Researcher: The target is a Castellaniella protein with an antitoxin Xre/MbcA/ParS toxin-binding domain, and the site is a mostly helical surface with adjoining loops. The binder is a nanobody, numbered sequentially.

Target, possibly a single domain: MNEYMALESVDIIDVVRMGVPALAIDDLARGMGVPSARLITWMGWPVAAIERKIRARSALSKAAGGQVFLLIQLISQIQQMVNESGNPDGFDAAAWLGNWLTELNPALGCVSPGEYMDTAAGFSLLSDTLARMQSGAYV

Starting nanobody: QVQLVESGGGLVQSGDSLRLSCTASGRVSSISYIGWYRQAPGKRRELVADISSDGSTNYADSVKGRFTISRDNTKDTVYLQMNSLKPEDTAVYYCNALVRFSLRRYWGKGTQVTVSS

Predicted starting complex, target first:
Amino acid sequence: MNEYMALESVDIIDVVRMGVPALAIDDLARGMGVPSARLITWMGWPVAAIERKIRARSALSKAAGGQVFLLIQLISQIQQMVNESGNPDGFDAAAWLGNWLTELNPALGCVSPGEYMDTAAGFSLLSDTLARMQSGAYV
Amino acid sequence: QVQLVESGGGLVQSGDSLRLSCTASGRVSSISYIGWYRQAPGKRRELVADISSDGSTNYADSVKGRFTISRDNTKDTVYLQMNSLKPEDTAVYYCNALVRFSLRRYWGKGTQVTVSS
């Protein structure tokens, strides 16, 4: 079972009412094996302001919350790709993504993929890049 | 898919201690943070304390030094030890869990704590 699947519709009401918790950033960074400050910087957010929201357990803005959803969807995409094409036992999609985002990528002009997480178009590029990697593995 | 059951609330006098328990069931291995919020009449629900799956704790400023959160990993239970209770601590105390990566929060039904002067 893919534990990173997109939010189920029954719980979306709670997320809408409370907003995406800033604590989710700390949780994601831990799962990805990257410092929270780096994840915040990649998302294009002011580090000190977001860290205050995390400590206060407050909600993110609608726009920042949307970027968190996109990141979770990217993790889910990776887990799904492994579930469909291999042995998912022991695979950690969040940790894999954390490493992949950090390293320079020739297909992206030798920048780290994390630099594209500040816009929805950037997330689309990352999703497409990952999909092409799977397709190339089958060729 | 996570259920939370609180216990241990009650009526006590100022200066007394009380211990709340929250037992989690269902997909408990997916919980990344678990802890306590409280809501006094006419006020917004506020954080009291929580503990991460790694054991890191966080406290609201109003309870630091008086309240202690702890976890029994073998019983899937989180405890809130409340010392030096004040009338201002009177509230319904809710257990809350954040599930890893799903952005879902699960809430218990709440337990009443009343501190008389």

Modeller: All structures and changes in binding here come from computation, not experiment. In each contact, I name the nanobody's residue first and its target partners after.

Researcher: Round 1 makes R27L in CDR1, with S102R and R105Q in CDR3. R27 grazes target M1, S102 has no lasting partner, and R105 rests on target P21. Verdict?

Modeller: Beneficial, by prediction, so this becomes the current lead. R102 lies against target L7, Q105 keeps P21, and L27 has no regular partner. The added contact may help, but no replacement can be credited alone.

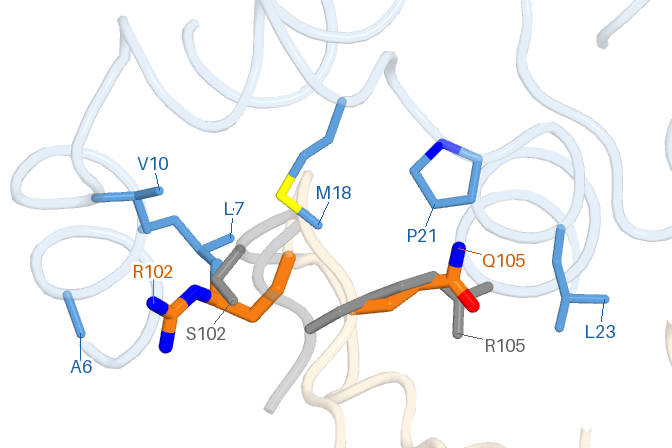
S102R and R105Q near target L7 and P21, with old side chains gray, new ones orange and target residues blue. In every panel, a dashed line is a polar contact in that particular model; the text counts only contacts that most of the models share.

Researcher: CDR3's L98 sits against target L23. Say whether L98F hurts or helps.

Modeller: It hurts predicted binding. F98 reaches target P21, L23, A24 and D27, but nanobody F101 loses A94. The larger ring may disturb the loop's fit.

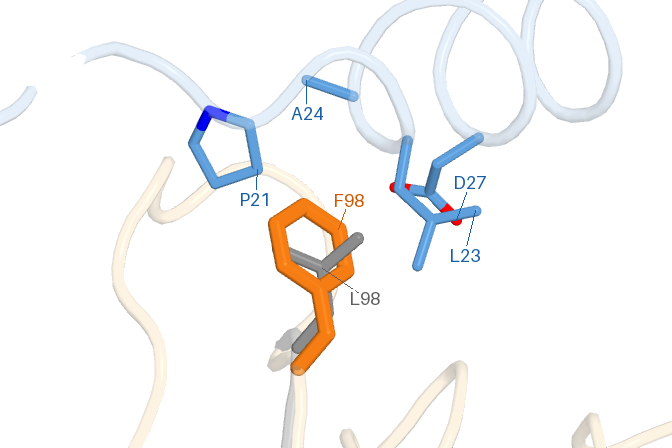
L98F with target P21, L23, A24 and D27.

Researcher: CDR3's R100 only brushes target D27. Does R100V leave the target bound more firmly than the current lead does?

Modeller: No, less firmly in the model. V100 meets target A24, D27 and L28, but the nanobody shifts, and its F101 loses G31 and a backbone hydrogen bond to D27. The contacts gained apparently don't compensate.

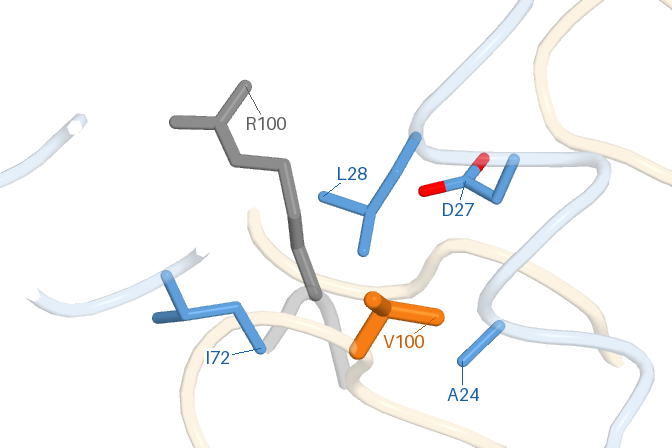
R100V near target A24, D27 and L28, with the old binder laid onto the new pose.

Researcher: Next come L98Q, R104L and Q105E in CDR3. L98 touches target L23, R104 touches V10 and salt-bridges D14, and Q105 touches P21. Verdict?

Modeller: Predicted to be detrimental. The nanobody docks differently, with L104 against target E8, D11 and I12, while Q98 and E105 lack stable partners. Polar groups may suit the nonpolar L23 and P21 poorly.

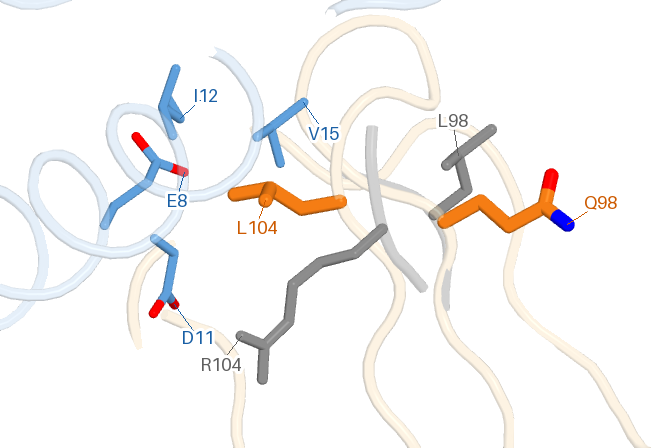
R104L and L98Q near target E8, D11 and I12, with the old binder laid onto the new pose.

Researcher: CDR2's S52 skims target R30. In CDR3, F101 contacts target Y4, D27, L28, G31 and A94, and L103 nestles among V15, V20, F69 and I72. Do S52T, F101L and L103W hurt or help?

Modeller: They hurt predicted binding badly, and no reliable complex emerges. Tryptophan may overfill the hydrophobic pocket, or leucine may cover too little of the ring's surface.

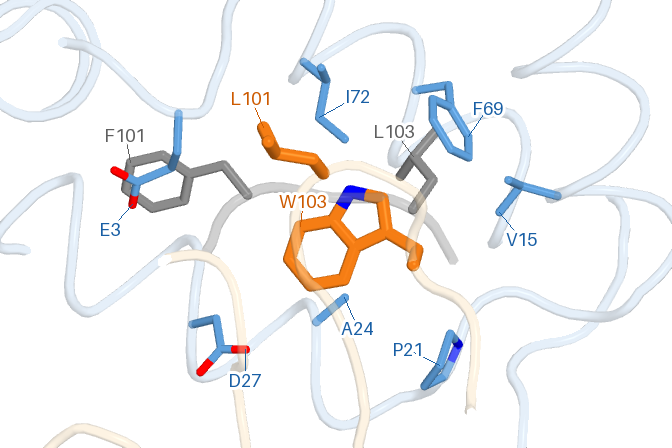
L103W and F101L with target V15, D27, F69 and I72.

Researcher: CDR2's N58 lies against target R57, R104 contacts V10 and D14, and Q105 meets P21. Is the hold firmer with N58D, R104Y and Q105E?

Modeller: No, it is predicted to be far weaker, with no trustworthy placement. Two new acids and a lost arginine may be unwelcome on this acid-rich target.

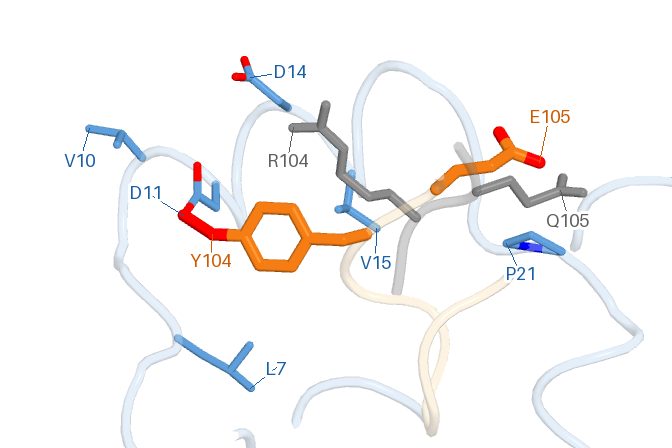
R104Y and Q105E with target V10, D14 and P21.

Researcher: S52 and R100 only graze target R30 and D27, respectively. Verdict on S52T with R100G?

Modeller: Strongly detrimental in the prediction, which leaves the docking uncertain. Such light contacts don't explain that, though glycine could loosen CDR3.

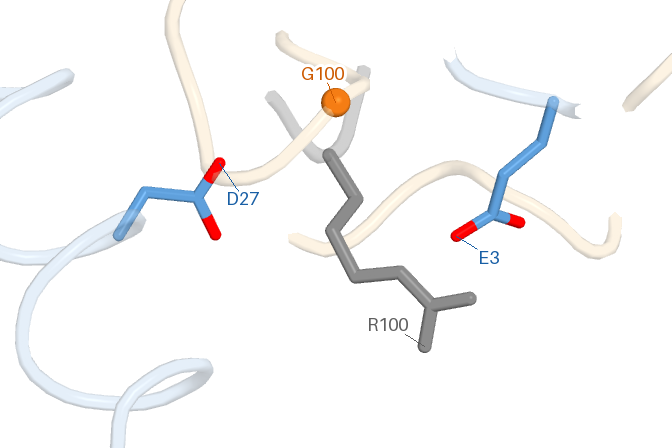
R100G near target E3 and D27, with the variant laid onto the earlier design's pose.

Researcher: V99 and R100 both brush target D27, while L103 fills the pocket of V15, V20, F69 and I72. Say whether V99H, R100K and L103I hurt or help.

Modeller: They hurt greatly, as modelled. H99 finds no consistent partner and K100 still brushes D27. I103 keeps V15 and V20 but loses F69 and I72, suggesting that isoleucine's earlier branch limits its reach.

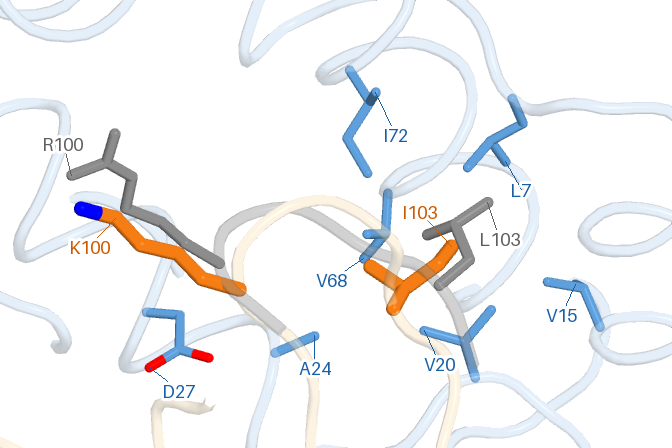
L103I and R100K with target V15, V20, D27 and I72.

Researcher: CDR1's S32 hydrogen-bonds to target D27, while CDR2's D54 salt-bridges R30 and N58 touches R57. Do S32D, D54K and N58S give a firmer hold?

Modeller: No, a far weaker one is expected, and the model cannot settle on an arrangement. Repulsion is plausible, since D32 would face target D27 and K54 would face R30.

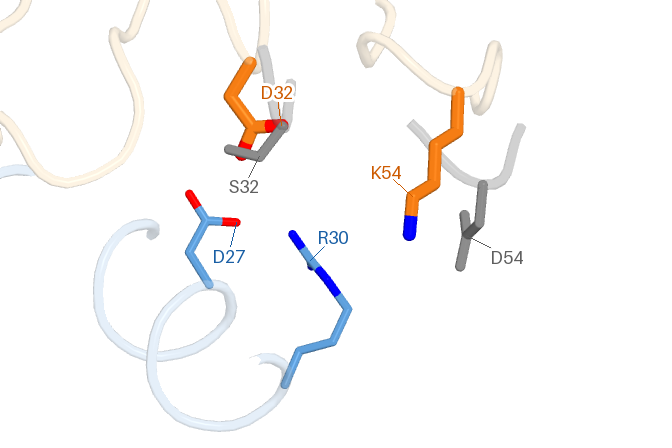
D54K and S32D with target D27 and R30.

Researcher: Verdict on S32G alone, at the serine that hydrogen-bonds to target D27?

Modeller: Detrimental to predicted binding. G32 hardly reaches D27, and although nanobody Y33 now leans on that aspartate, it seems a poor substitute for the serine's hydroxyl.

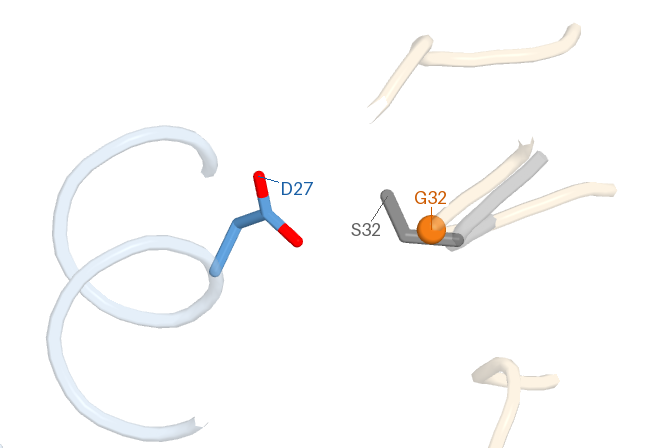
S32G with target D27.

Researcher: Beside S32 and its bond to target D27, Y33 rests on L23 and hydrogen-bonds to D26 and R30. Do S32Y and Y33L hurt or help?

Modeller: They hurt, by prediction. Y32 covers target L23, A24 and D27, and L33 touches L23 and R57, but their hydrogen bonds vanish, as do D54's salt bridge and F101's backbone bond. Nanobody R100 pairs with D27 yet nears the like-charged R30. Nonpolar contact seemingly cannot replace this polar network.

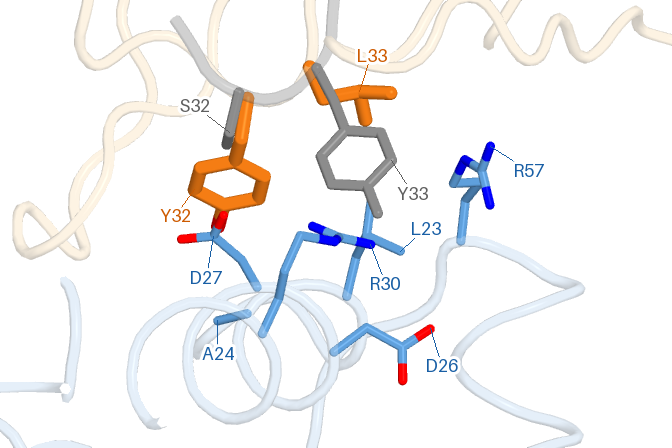
Y33L and S32Y with target L23, D26, D27 and R30.

Researcher: Y33 engages target L23, D26 and R30, R100 skims D27, and R102 touches L7. Is binding firmer with Y33E, R100G and R102S?

Modeller: No, much weaker in the model, with no dependable geometry. Losing the ring and two positive charges while putting an acid near target D26 could all contribute.

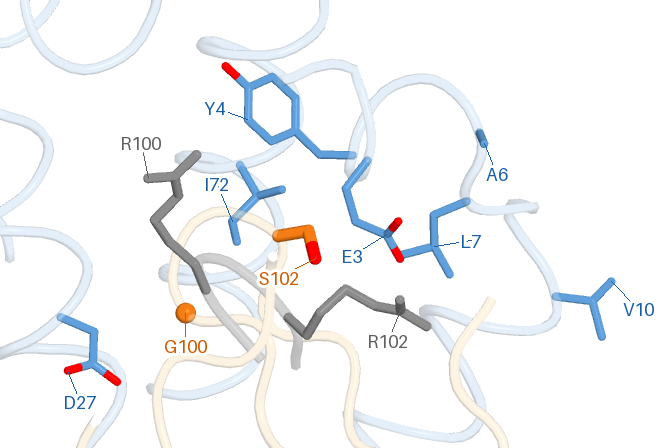
R102S and R100G with target L7 and D27.

Researcher: Verdict on L98G, at the leucine lying against target L23?

Modeller: Severely detrimental, as computed, and the nanobody cannot be placed with confidence. With phenylalanine also faring worse, a medium hydrophobic side chain seems to fit best, perhaps supporting CDR3 too.

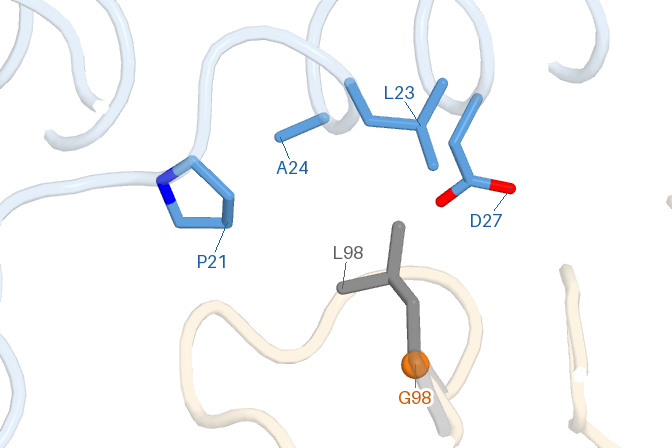
L98G with target P21, L23, A24 and D27.

Researcher: R104 touches target V10 and salt-bridges D14. Say whether R104H hurts or helps.

Modeller: It helps predicted binding and gives the new current lead. H104 gives up the salt bridge and settles against target V15. A compact ring may fit better there, and exposed salt bridges often contribute little. Leucine and tyrosine came with other replacements, so they aren't fair comparisons.

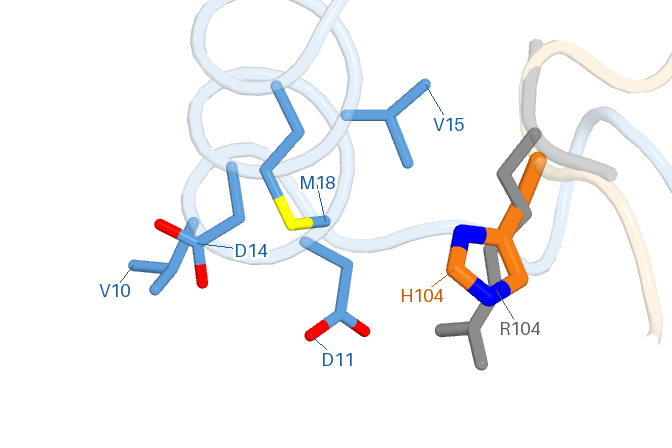
R104H with target V10, D14 and V15.

Researcher: In the current lead, R100 lightly touches target D27, G31 and D92. Does R100V give a firmer hold in this setting?

Modeller: No, a far weaker one is predicted. V100 again meets target A24, D27 and L28, and nanobody F101 again loses G31 and its D27 backbone bond. Arginine may help keep its neighbor positioned.

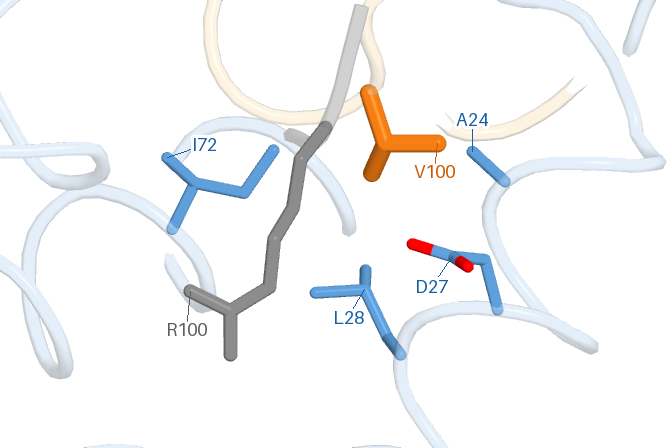
R100V near target A24, D27 and L28, with the old binder laid onto the new pose.

Researcher: Y33 engages target L23, D26 and R30, and R100 grazes D27, G31 and D92. Verdict on Y33Q with R100Y?

Modeller: Predicted to be highly detrimental, without a credible docking. Glutamine may not match tyrosine's combination of ring and hydroxyl, and the arginine's loss could also matter.

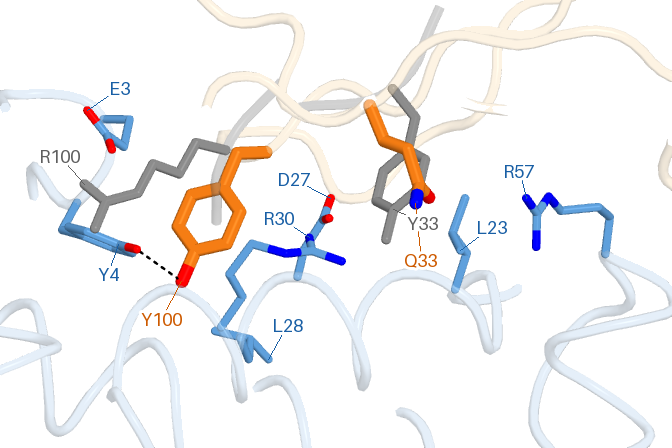
Y33Q and R100Y with target L23, D27 and R30.

Researcher: CDR2's D50 salt-bridges target R57, and R100 has those same light contacts. Do D50Y and R100T hurt or help?

Modeller: They hurt modelled binding. The nanobody adopts another orientation, with Y50 on target M18 and T100 on L23 and A24. The salt bridge may have helped fix the original one.

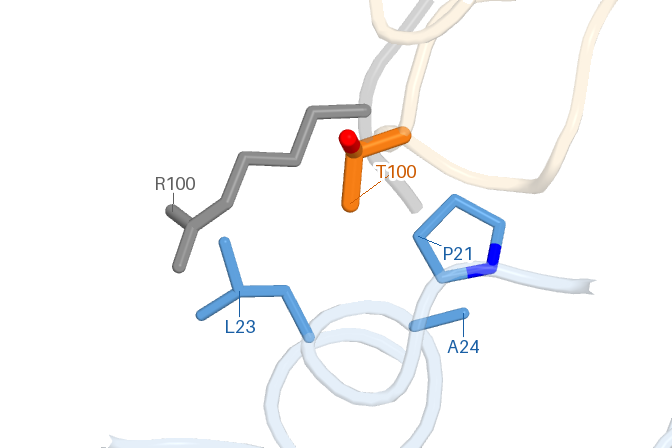
R100T near target P21, L23 and A24, with the old binder laid onto the new pose.

Researcher: D54 now only grazes target R30. F101 contacts Y4, L28, G31, A94 and D27, which also accepts its backbone hydrogen bond. Do D54Y and F101Y bind the target more firmly?

Modeller: Yes, more firmly by prediction, and both are kept. Y54 hydrogen-bonds to target D27 and lies along R30. Y101 retains only Y4 and L28, and nanobody Y33 loses its bond to R30. Y54's new contacts may outweigh those losses, but neither replacement is tested alone.

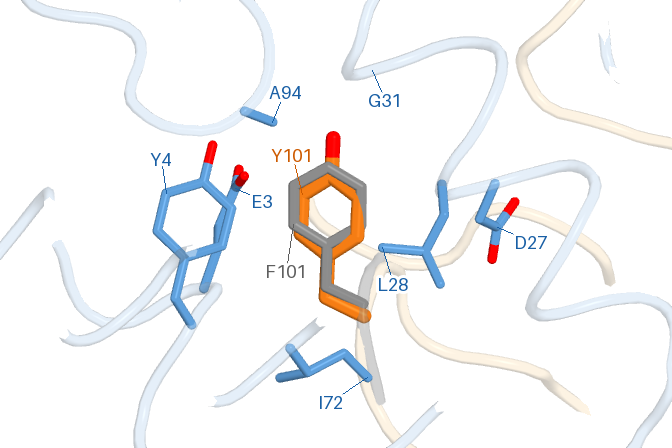
F101Y with target Y4, D27, L28 and G31.

Researcher: Which design is best overall?

Modeller: That one, carrying R27L, D54Y, F101Y, S102R, R104H and R105Q. It is predicted to bind far better than the start, with a confidently modelled interface.

Final nanobody: QVQLVESGGGLVQSGDSLRLSCTASGLVSSISYIGWYRQAPGKRRELVADISSYGSTNYADSVKGRFTISRDNTKDTVYLQMNSLKPEDTAVYYCNALVRYRLHQYWGKGTQVTVSS

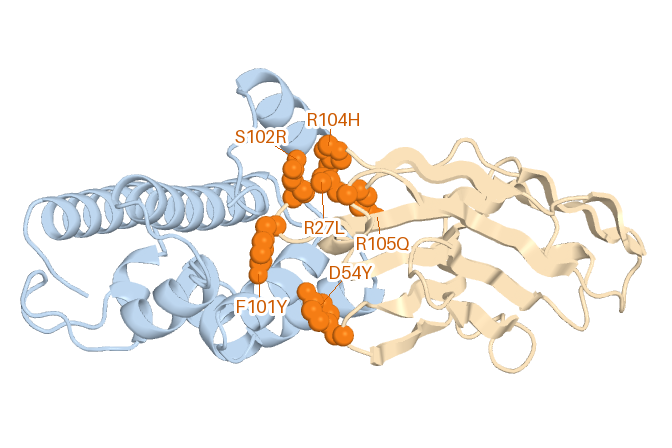
The final complex, with the target pale blue, the nanobody pale orange and side chains differing from the start as orange spheres.

Researcher: What does this target want from a binder?

Modeller: On the nonpolar side, the predictions favor leucine at 98 against target L23, and leucine at 103 among V15, V20, V68, F69 and I72. They also favor an aromatic ring at 101 against Y4 and L28, and histidine at 104 beside V15.

On the polar side, they favor hydroxyl-bearing side chains, with S32 and Y54 bonding to target D27 and Y33 to D26, plus the acidic D50 paired with R57. Some of these preferences rest only on combined replacements.

They argue against resizing either leucine, placing like charges opposite target D27 or R30, and trading hydrogen bonds for bulk. They also argue for keeping nanobody R100: its contacts are light, yet every design lacking it fares worse.